Designing a minibinder against O-acetyl-ADP-ribose deacetylase

The target is O-acetyl-ADP-ribose deacetylase.

Target sequence: MSKIQIDLGDITRLDCDAIVNAANKTLLGGGGVDGAIHRAAGHELLNECRTLGGCNTGEAKITKGYKLKAKYVIHTVGPIYSGKDSDATNLANCYKNSLDLAKKYDVHSIAFPAISTGVYHYPLEDATKIAIATVDTWLKNNSDYDMTIIYSCFDTKTYNMYKAYLKL

Starting binder sequence: QDYDRYSPDDMERATEELGRAILRARRRGLRSPDDRRLYELATAALEAWTPREFAARVRETRRLLRRMSR

The two are predicted to dock like this:
């Protein structure tokens, strides 16, 4: 039976099968959650990322978790917010493609940060609605697969936004 | 090559700076040539596909920011 949770805290400490990294196209590290994940996983994560050849917006790639509690890191590249309709499509694809990869690798618990809401400036409420709708649609379309979804929120503003839309 | 010398802290600092540059330009409505150029450079850096392009656009963004602070 699939389950949805909200976590207020540090995604790098979660003991789940996979955590999602809000990455840039190079996959070679960055600010925010990306920097935190690389610091916690250790330098071997960067070495594996160098072999992946980058990642396009809306796409996802998977690596080992190394020193993280999580078995895997799923790296996905959200849109830089521009107000174009393609931004919403690209953001939705981050969630969908990450979940598809997670299923492929037998992942049954996955934690998502609030993709694109940091240095990429996606408006928080709009991004939250897209995340929840996309994940709900995926769970509906994969109802025979048990997946625990953890929305990992770094701050109370994000946590309260997710809580409001998830009715938890 | 220069990109491969970026520490995790260097990558974090560059990324944060690019994000602030985008926000500054957007808050000012993209009305001046400098704000439009700042937005273009910082966005291009964050959209870079290769380490070389990322590093080049970061350097250009930093140079423009220094000129704007004079």

All structures and outcomes here are computed predictions, and none has been confirmed by experiment.

In trial 1, I22K+L46I+E47R behaves in the prediction as a much poorer binder than the starting design. Beforehand, binder I22 in helix 1 rests on target H121, L46 in helix 2 lies against target I80 and Y120, and binder E47 forms a salt bridge with target K25. The variant cannot be placed reliably, so its contacts are unknown. Arginine may repel that lysine, but either other replacement could also be responsible. The start remains the working design.

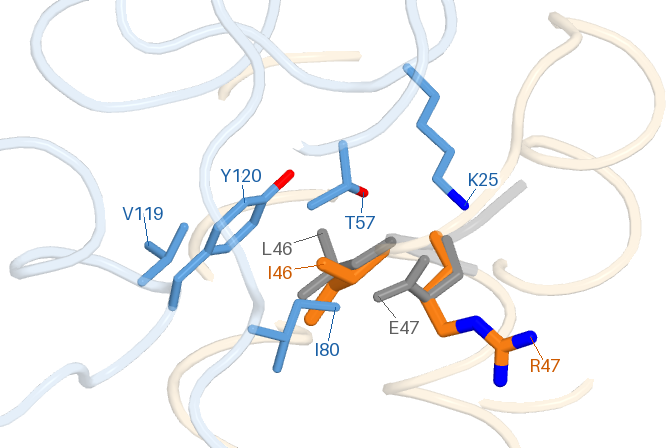
L46I and E47R, laid onto the earlier design's pose, with old side chains in gray, new ones in orange, and target K25, I80 and Y120 in blue. Only one of the repeated predictions is pictured each time, with dashes for its possible hydrogen bonds; the description keeps to bonds found in a majority of the models.

Trial 2, R26K+Y39E+L46K, is expected to bind far less tightly than the working design. Binder R26 in helix 1 and Y39 in helix 2 only graze the target near its Y81, whereas binder L46 sits firmly on target I80 and Y120. No dependable pose emerges. A charge on that hydrophobic patch is the likeliest cause, though it is not tested alone.

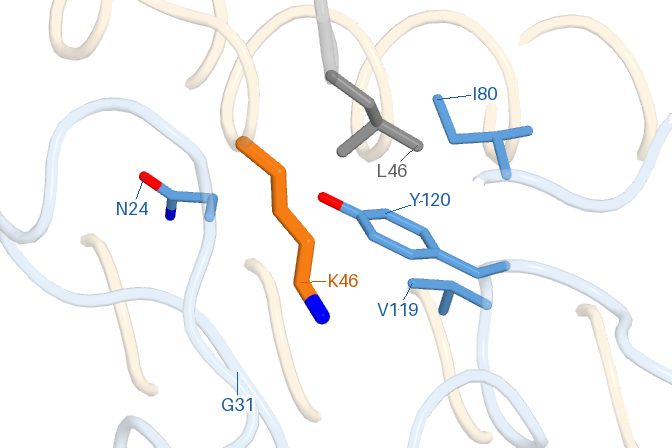
L46K with target I80, V119 and Y120.

For trial 3, E12D+E47Q, the computed outcome is positive for binding. In helix 1, binder E12 touches target G31 and pairs with target R39; the shorter aspartate instead hydrogen bonds to the backbone of target G32. Glutamine at binder position 47 gives up the salt bridge to target K25 but stays against target I80. Neither salt bridge therefore seems indispensable. Both replacements enter the working design.

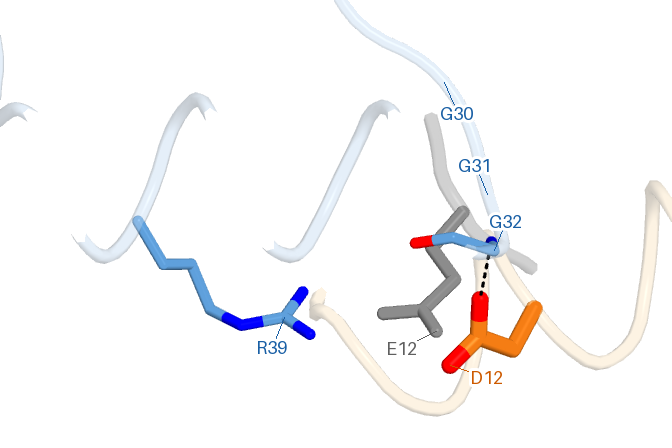
E12D with target G30, G31, G32 and R39.

According to the prediction, trial 4, D12E+R26E+L46E, makes the binder much worse at holding the target. The hydrogen bond from binder D12 to target G32 and the contact of binder R26 with target S82 are both at stake, and the variant finds no convincing placement. Glutamate at binder position 46 is especially suspect, since burying a carboxylate against target I80 and Y120 would strip it of water. The working design stands.

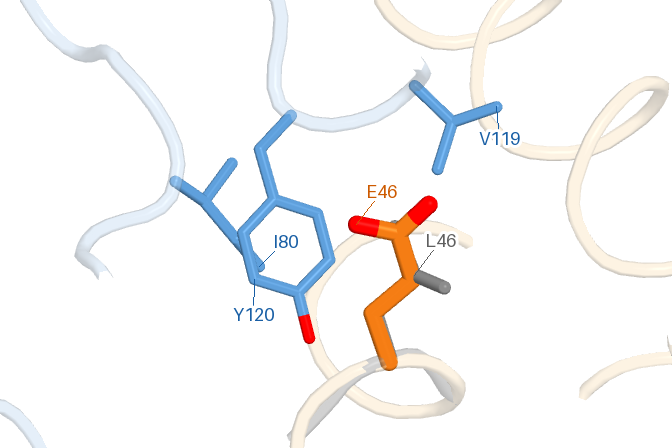
L46E, laid onto the earlier design's pose, with target I80, V119 and Y120.

In trial 5, P8L+D12E+A14G is modelled as an improved binder. All three replacements lie in helix 1. Binder P8 leans on target R39, while the new leucine reaches H38 and L46 in the target's helices. The restored E12 trades the hydrogen bond to target G32 for packing on target G30 and G31 and the salt bridge with target R39. Binder position 14 has no steady contact either way.

Nearby, binder M11 moves from target G30 to G29, and binder T15 picks up target G30. The leucine's added hydrophobic contact is a plausible source of the gain, but the credit cannot be divided. All three replacements are carried forward.

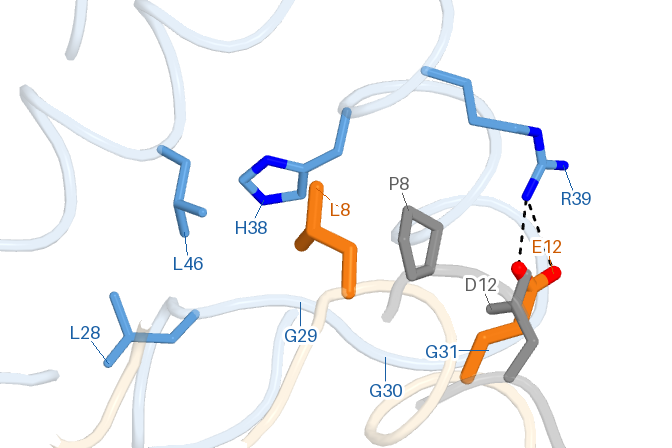
D12E and P8L, with the old binder laid onto the new pose, beside target G30, G31, H38, R39 and L46.

Trial 6, L23H+T43W+W49S, is predicted to bind far less tightly than the working design and is dropped. Binder position 23 keeps its contact with target H121, and tryptophan at 43 turns a glancing touch on target I80 into packing across target I80, Y81 and S82. However, binder W49, in the loop after helix 2, covers target K25, G54, C55 and N56, and serine scarcely reaches target K25 and T26. Losing that broad ring probably outweighs the new contacts.

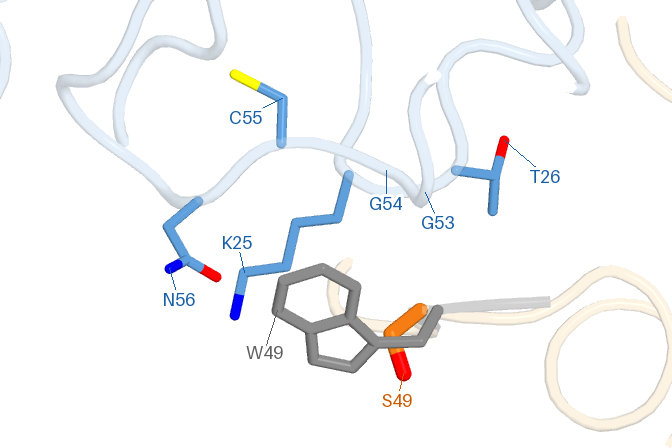
W49S with target K25, G54, C55 and N56.

The computed outcome of trial 7, E12Q+Y39H+L46R, is strongly negative for binding. There is no trustworthy pose to inspect. Glutamine lacks the charge with which binder E12 pairs with target R39, and arginine brings a charge to the patch formed by target I80 and Y120. Either could hurt, while binder Y39 has little contact to lose. Nothing is kept.

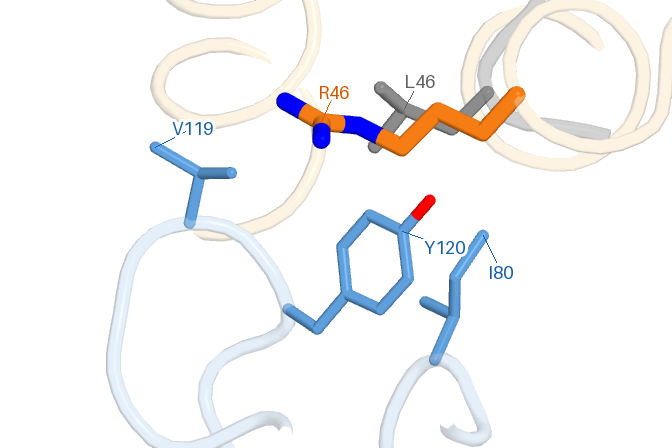
L46R with target I80, V119 and Y120.

By the prediction, trial 8, W49I+P51V, leaves the binder about as good at holding the target as before. Isoleucine retains packing on target K25 but loses target G54, C55 and N56. Valine, in helix 3, rests on target L28 as proline does. A smaller hydrophobic residue against the lysine's carbon chain may be enough at binder position 49, or the valine may offset a loss. The working design does not change.

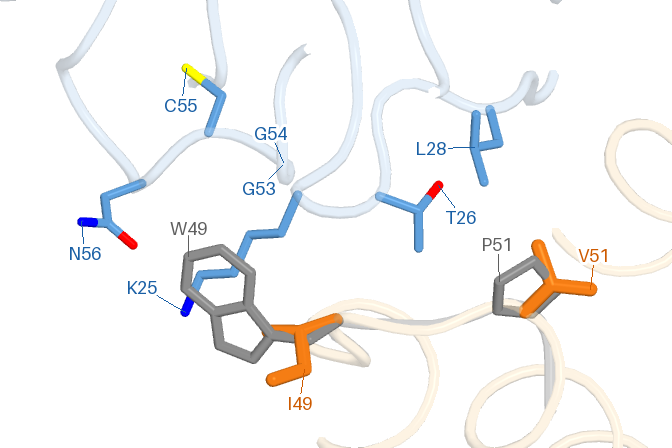
W49I and P51V with target K25, L28, G54, C55 and N56.

In trial 9, L8P+T15G+E16R is modelled as a severely compromised binder. It alters helix 1 where L8 meets target H38 and L46, T15 lies on target G30, G31 and V119, and E16 hydrogen bonds to the backbone of target G32. No reliable complex results. Earlier designs dock with proline at position 8, so the other replacements probably contribute, perhaps by loosening the helix and crowding the target's glycine-rich loop. All are discarded.

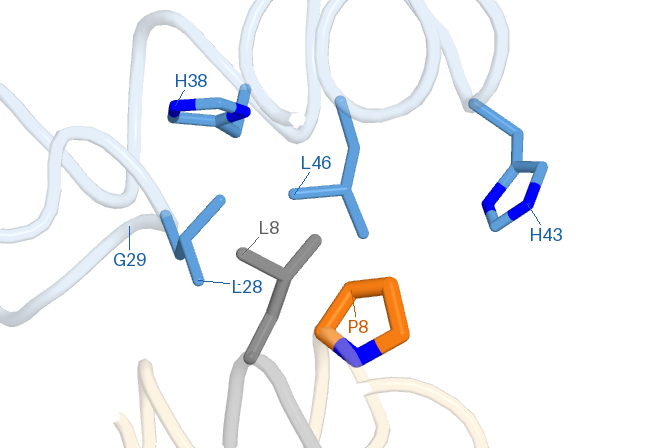
L8P with target G29, H38 and L46.

Trial 10, L8A+W49P, is expected to bind much more weakly than the working design and is set aside. Alanine is too short to maintain the contacts with target H38 and L46, and proline merely brushes target T26 in place of the tryptophan's broad coverage. Binder T43 gains packing on target I80, apparently too little to make up for losses at separate parts of the interface.

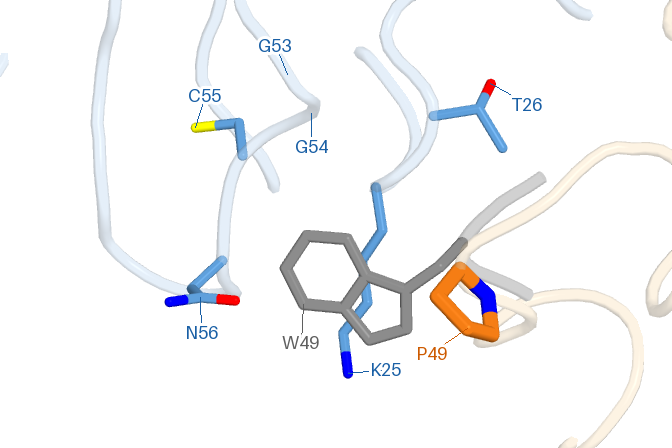
W49P with target K25, T26, G54, C55 and N56.

For trial 11, Y6W+A45G+P51V, the computed effect on binding is positive. Binder position 6, in a loop, and position 45, in helix 2, make no lasting target contact before or after, and valine simply takes over from proline on target L28. The contacts do not explain the gain. All three replacements join the working design.

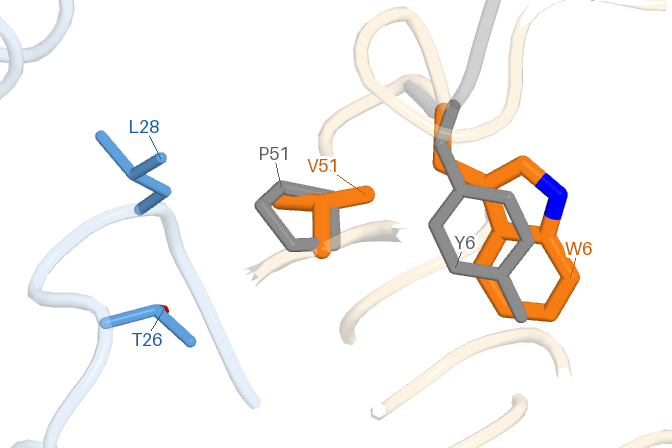
P51V and Y6W with target T26 and L28.

According to the prediction, trial 12, A48G+W49N, makes the binder worse at holding the target. Binder loop position 48 skims target K25 and T26 with either residue. Asparagine at 49 does no more than that, giving up the packing on target K25, G54, C55 and N56. The loss is plain, without being drastic, and again suggests that a small polar residue is a poor substitute here. Neither replacement is kept.

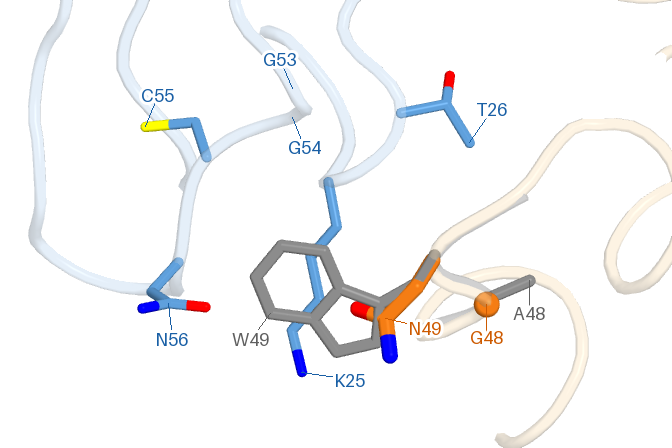
W49N and A48G with target K25, T26, G54, C55 and N56.

In trial 13, L8K+Y39Q+L46N behaves computationally as a badly weakened binder and is rejected. Binder Y39 is peripheral, but the leucines both serve hydrophobic sites, binder L8 at target H38 and L46, and binder L46 at target I80 and Y120. The variant has no well-defined pose, plausibly because lysine and asparagine are better accommodated in water than on those surfaces.

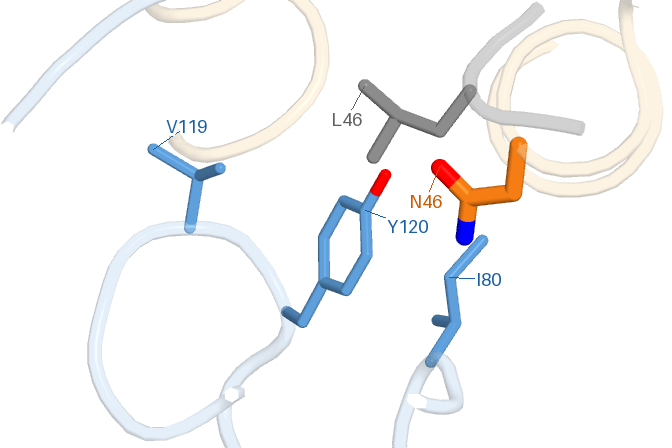
L46N, laid onto the earlier design's pose, with target I80, V119 and Y120.

Trial 14, L8A+M11Q+W49P, is predicted to bind far less tightly than the working design. As in trial 10, alanine loses hold of target H38 and L46, and proline hardly engages the tryptophan's site. Binder position 11 exchanges packing on target G29 for a hydrogen bond to the backbone of target L28, while binder T15 loses target G30. The new hydrogen bond does not rescue the variant, and the working design stays.

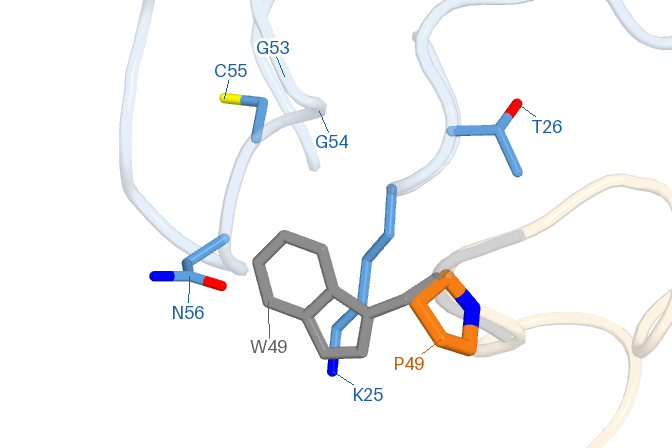
W49P with target K25, T26 and G53 through N56.

The computed outcome of trial 15, M11E+T15G+W49D, is sharply negative for binding. In the working design, binder M11 and T15 lie along target G29, G30 and G31, where the absence of side chains allows close packing against backbone. Glutamate and glycine probably cover that stretch poorly. Aspartate might seem a partner for target K25, but it lacks the tryptophan's surface, and no credible pose appears. The variant is dropped.

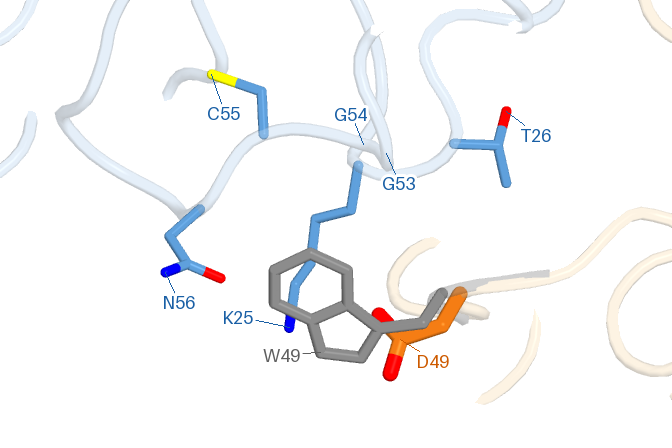
W49D with target K25, G54, C55 and N56.

By the prediction, trial 16, L8F+L46G+V51L, makes the binder far worse at holding the target. Phenylalanine keeps target H38 but exchanges target L46 for G29. Glycine leaves target I80 and Y120 and only grazes target K25, N56 and T57, while binder L51 makes faint contact with target T26 and L28. The whole binder shifts, taking its T15 off target G30 and G31 and its I22 off target H121. Binder L46 may thus help fix the orientation, although the bulkier residues could also push the binder aside. None is retained.

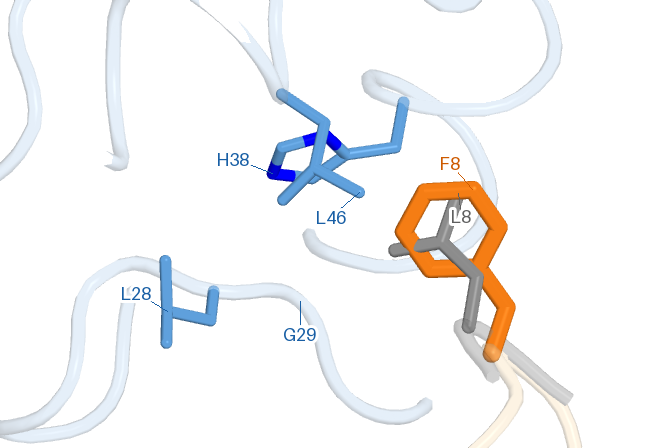
L8F with target L28, G29, H38 and L46.

In trial 17, G19R+L46R+A48L is modelled as a greatly impaired binder and is not adopted. Binder G19 in helix 1 hydrogen bonds through its backbone to target H121, a close approach that arginine could obstruct. The other arginine replaces the leucine on target I80 and Y120, while binder A48 has only light contact with target K25 and T26 to lose. Without a reliable pose, these effects remain inferences.

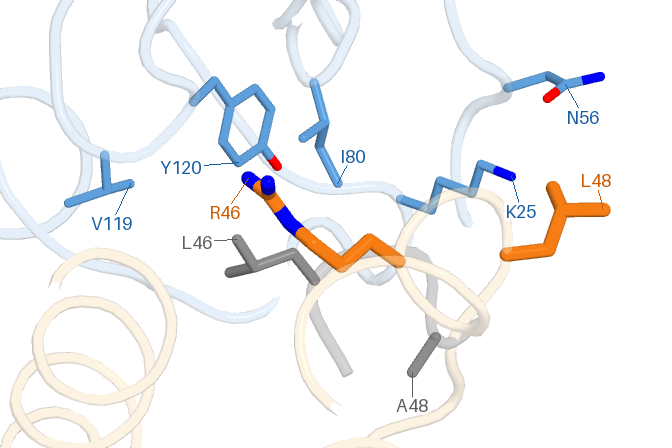
L46R and A48L, laid onto the earlier design's pose, with target K25, N56, I80 and Y120.

The best design overall comes from trial 11 and is predicted to bind far better than the start, with a confidently modelled interface. It carries Y6W+P8L+A14G+A45G+E47Q+P51V, with position 12 back at its original glutamate.

Final binder sequence: QDYDRWSLDDMERGTEELGRAILRARRRGLRSPDDRRLYELATAGLQAWTVREFAARVRETRRLLRRMSR

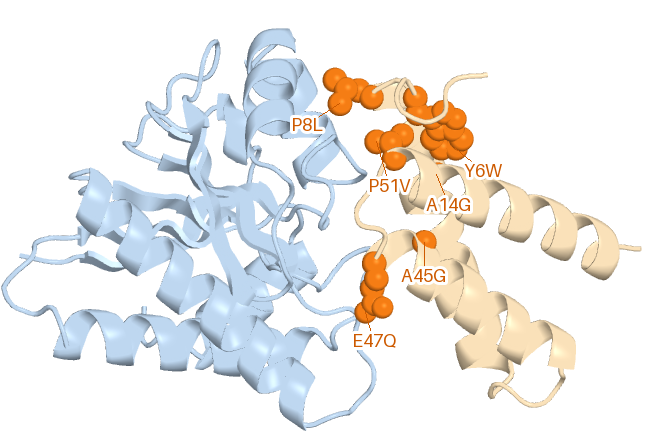
The final complex, with the target in pale blue, the binder in pale orange, and side chains that differ from the start as orange spheres.

The predictions favor a binder with hydrophobic anchors spread across the site: leucine at 46 on target I80 and Y120, leucine at 8 on target H38 and L46, and tryptophan at 49 over target K25 and G54 through N56. Isoleucine is tolerated at 49, at least alongside valine at 51, which sits on target L28.

Between the anchors, the favored design lays M11, E12 and T15 along the target's glycine-rich loop, with the glutamate paired to target R39. Binder G19 leaves room for target H121, against which the binder's hydrophobic I22 and L23 pack. Binder R26 rests on target Y81 and hydrogen bonds to its backbone, and binder Q47 lies on target I80.

Because every trial combines replacements, the warnings rest on recurring patterns. The predictions disfavor every variant that replaces binder L46, whether with a charged residue, asparagine, glycine or even isoleucine. They also argue against small polar residues or proline at 49, alanine or lysine at 8, and glycine at 15, and they favor preserving the anchors over trading them for new contacts elsewhere.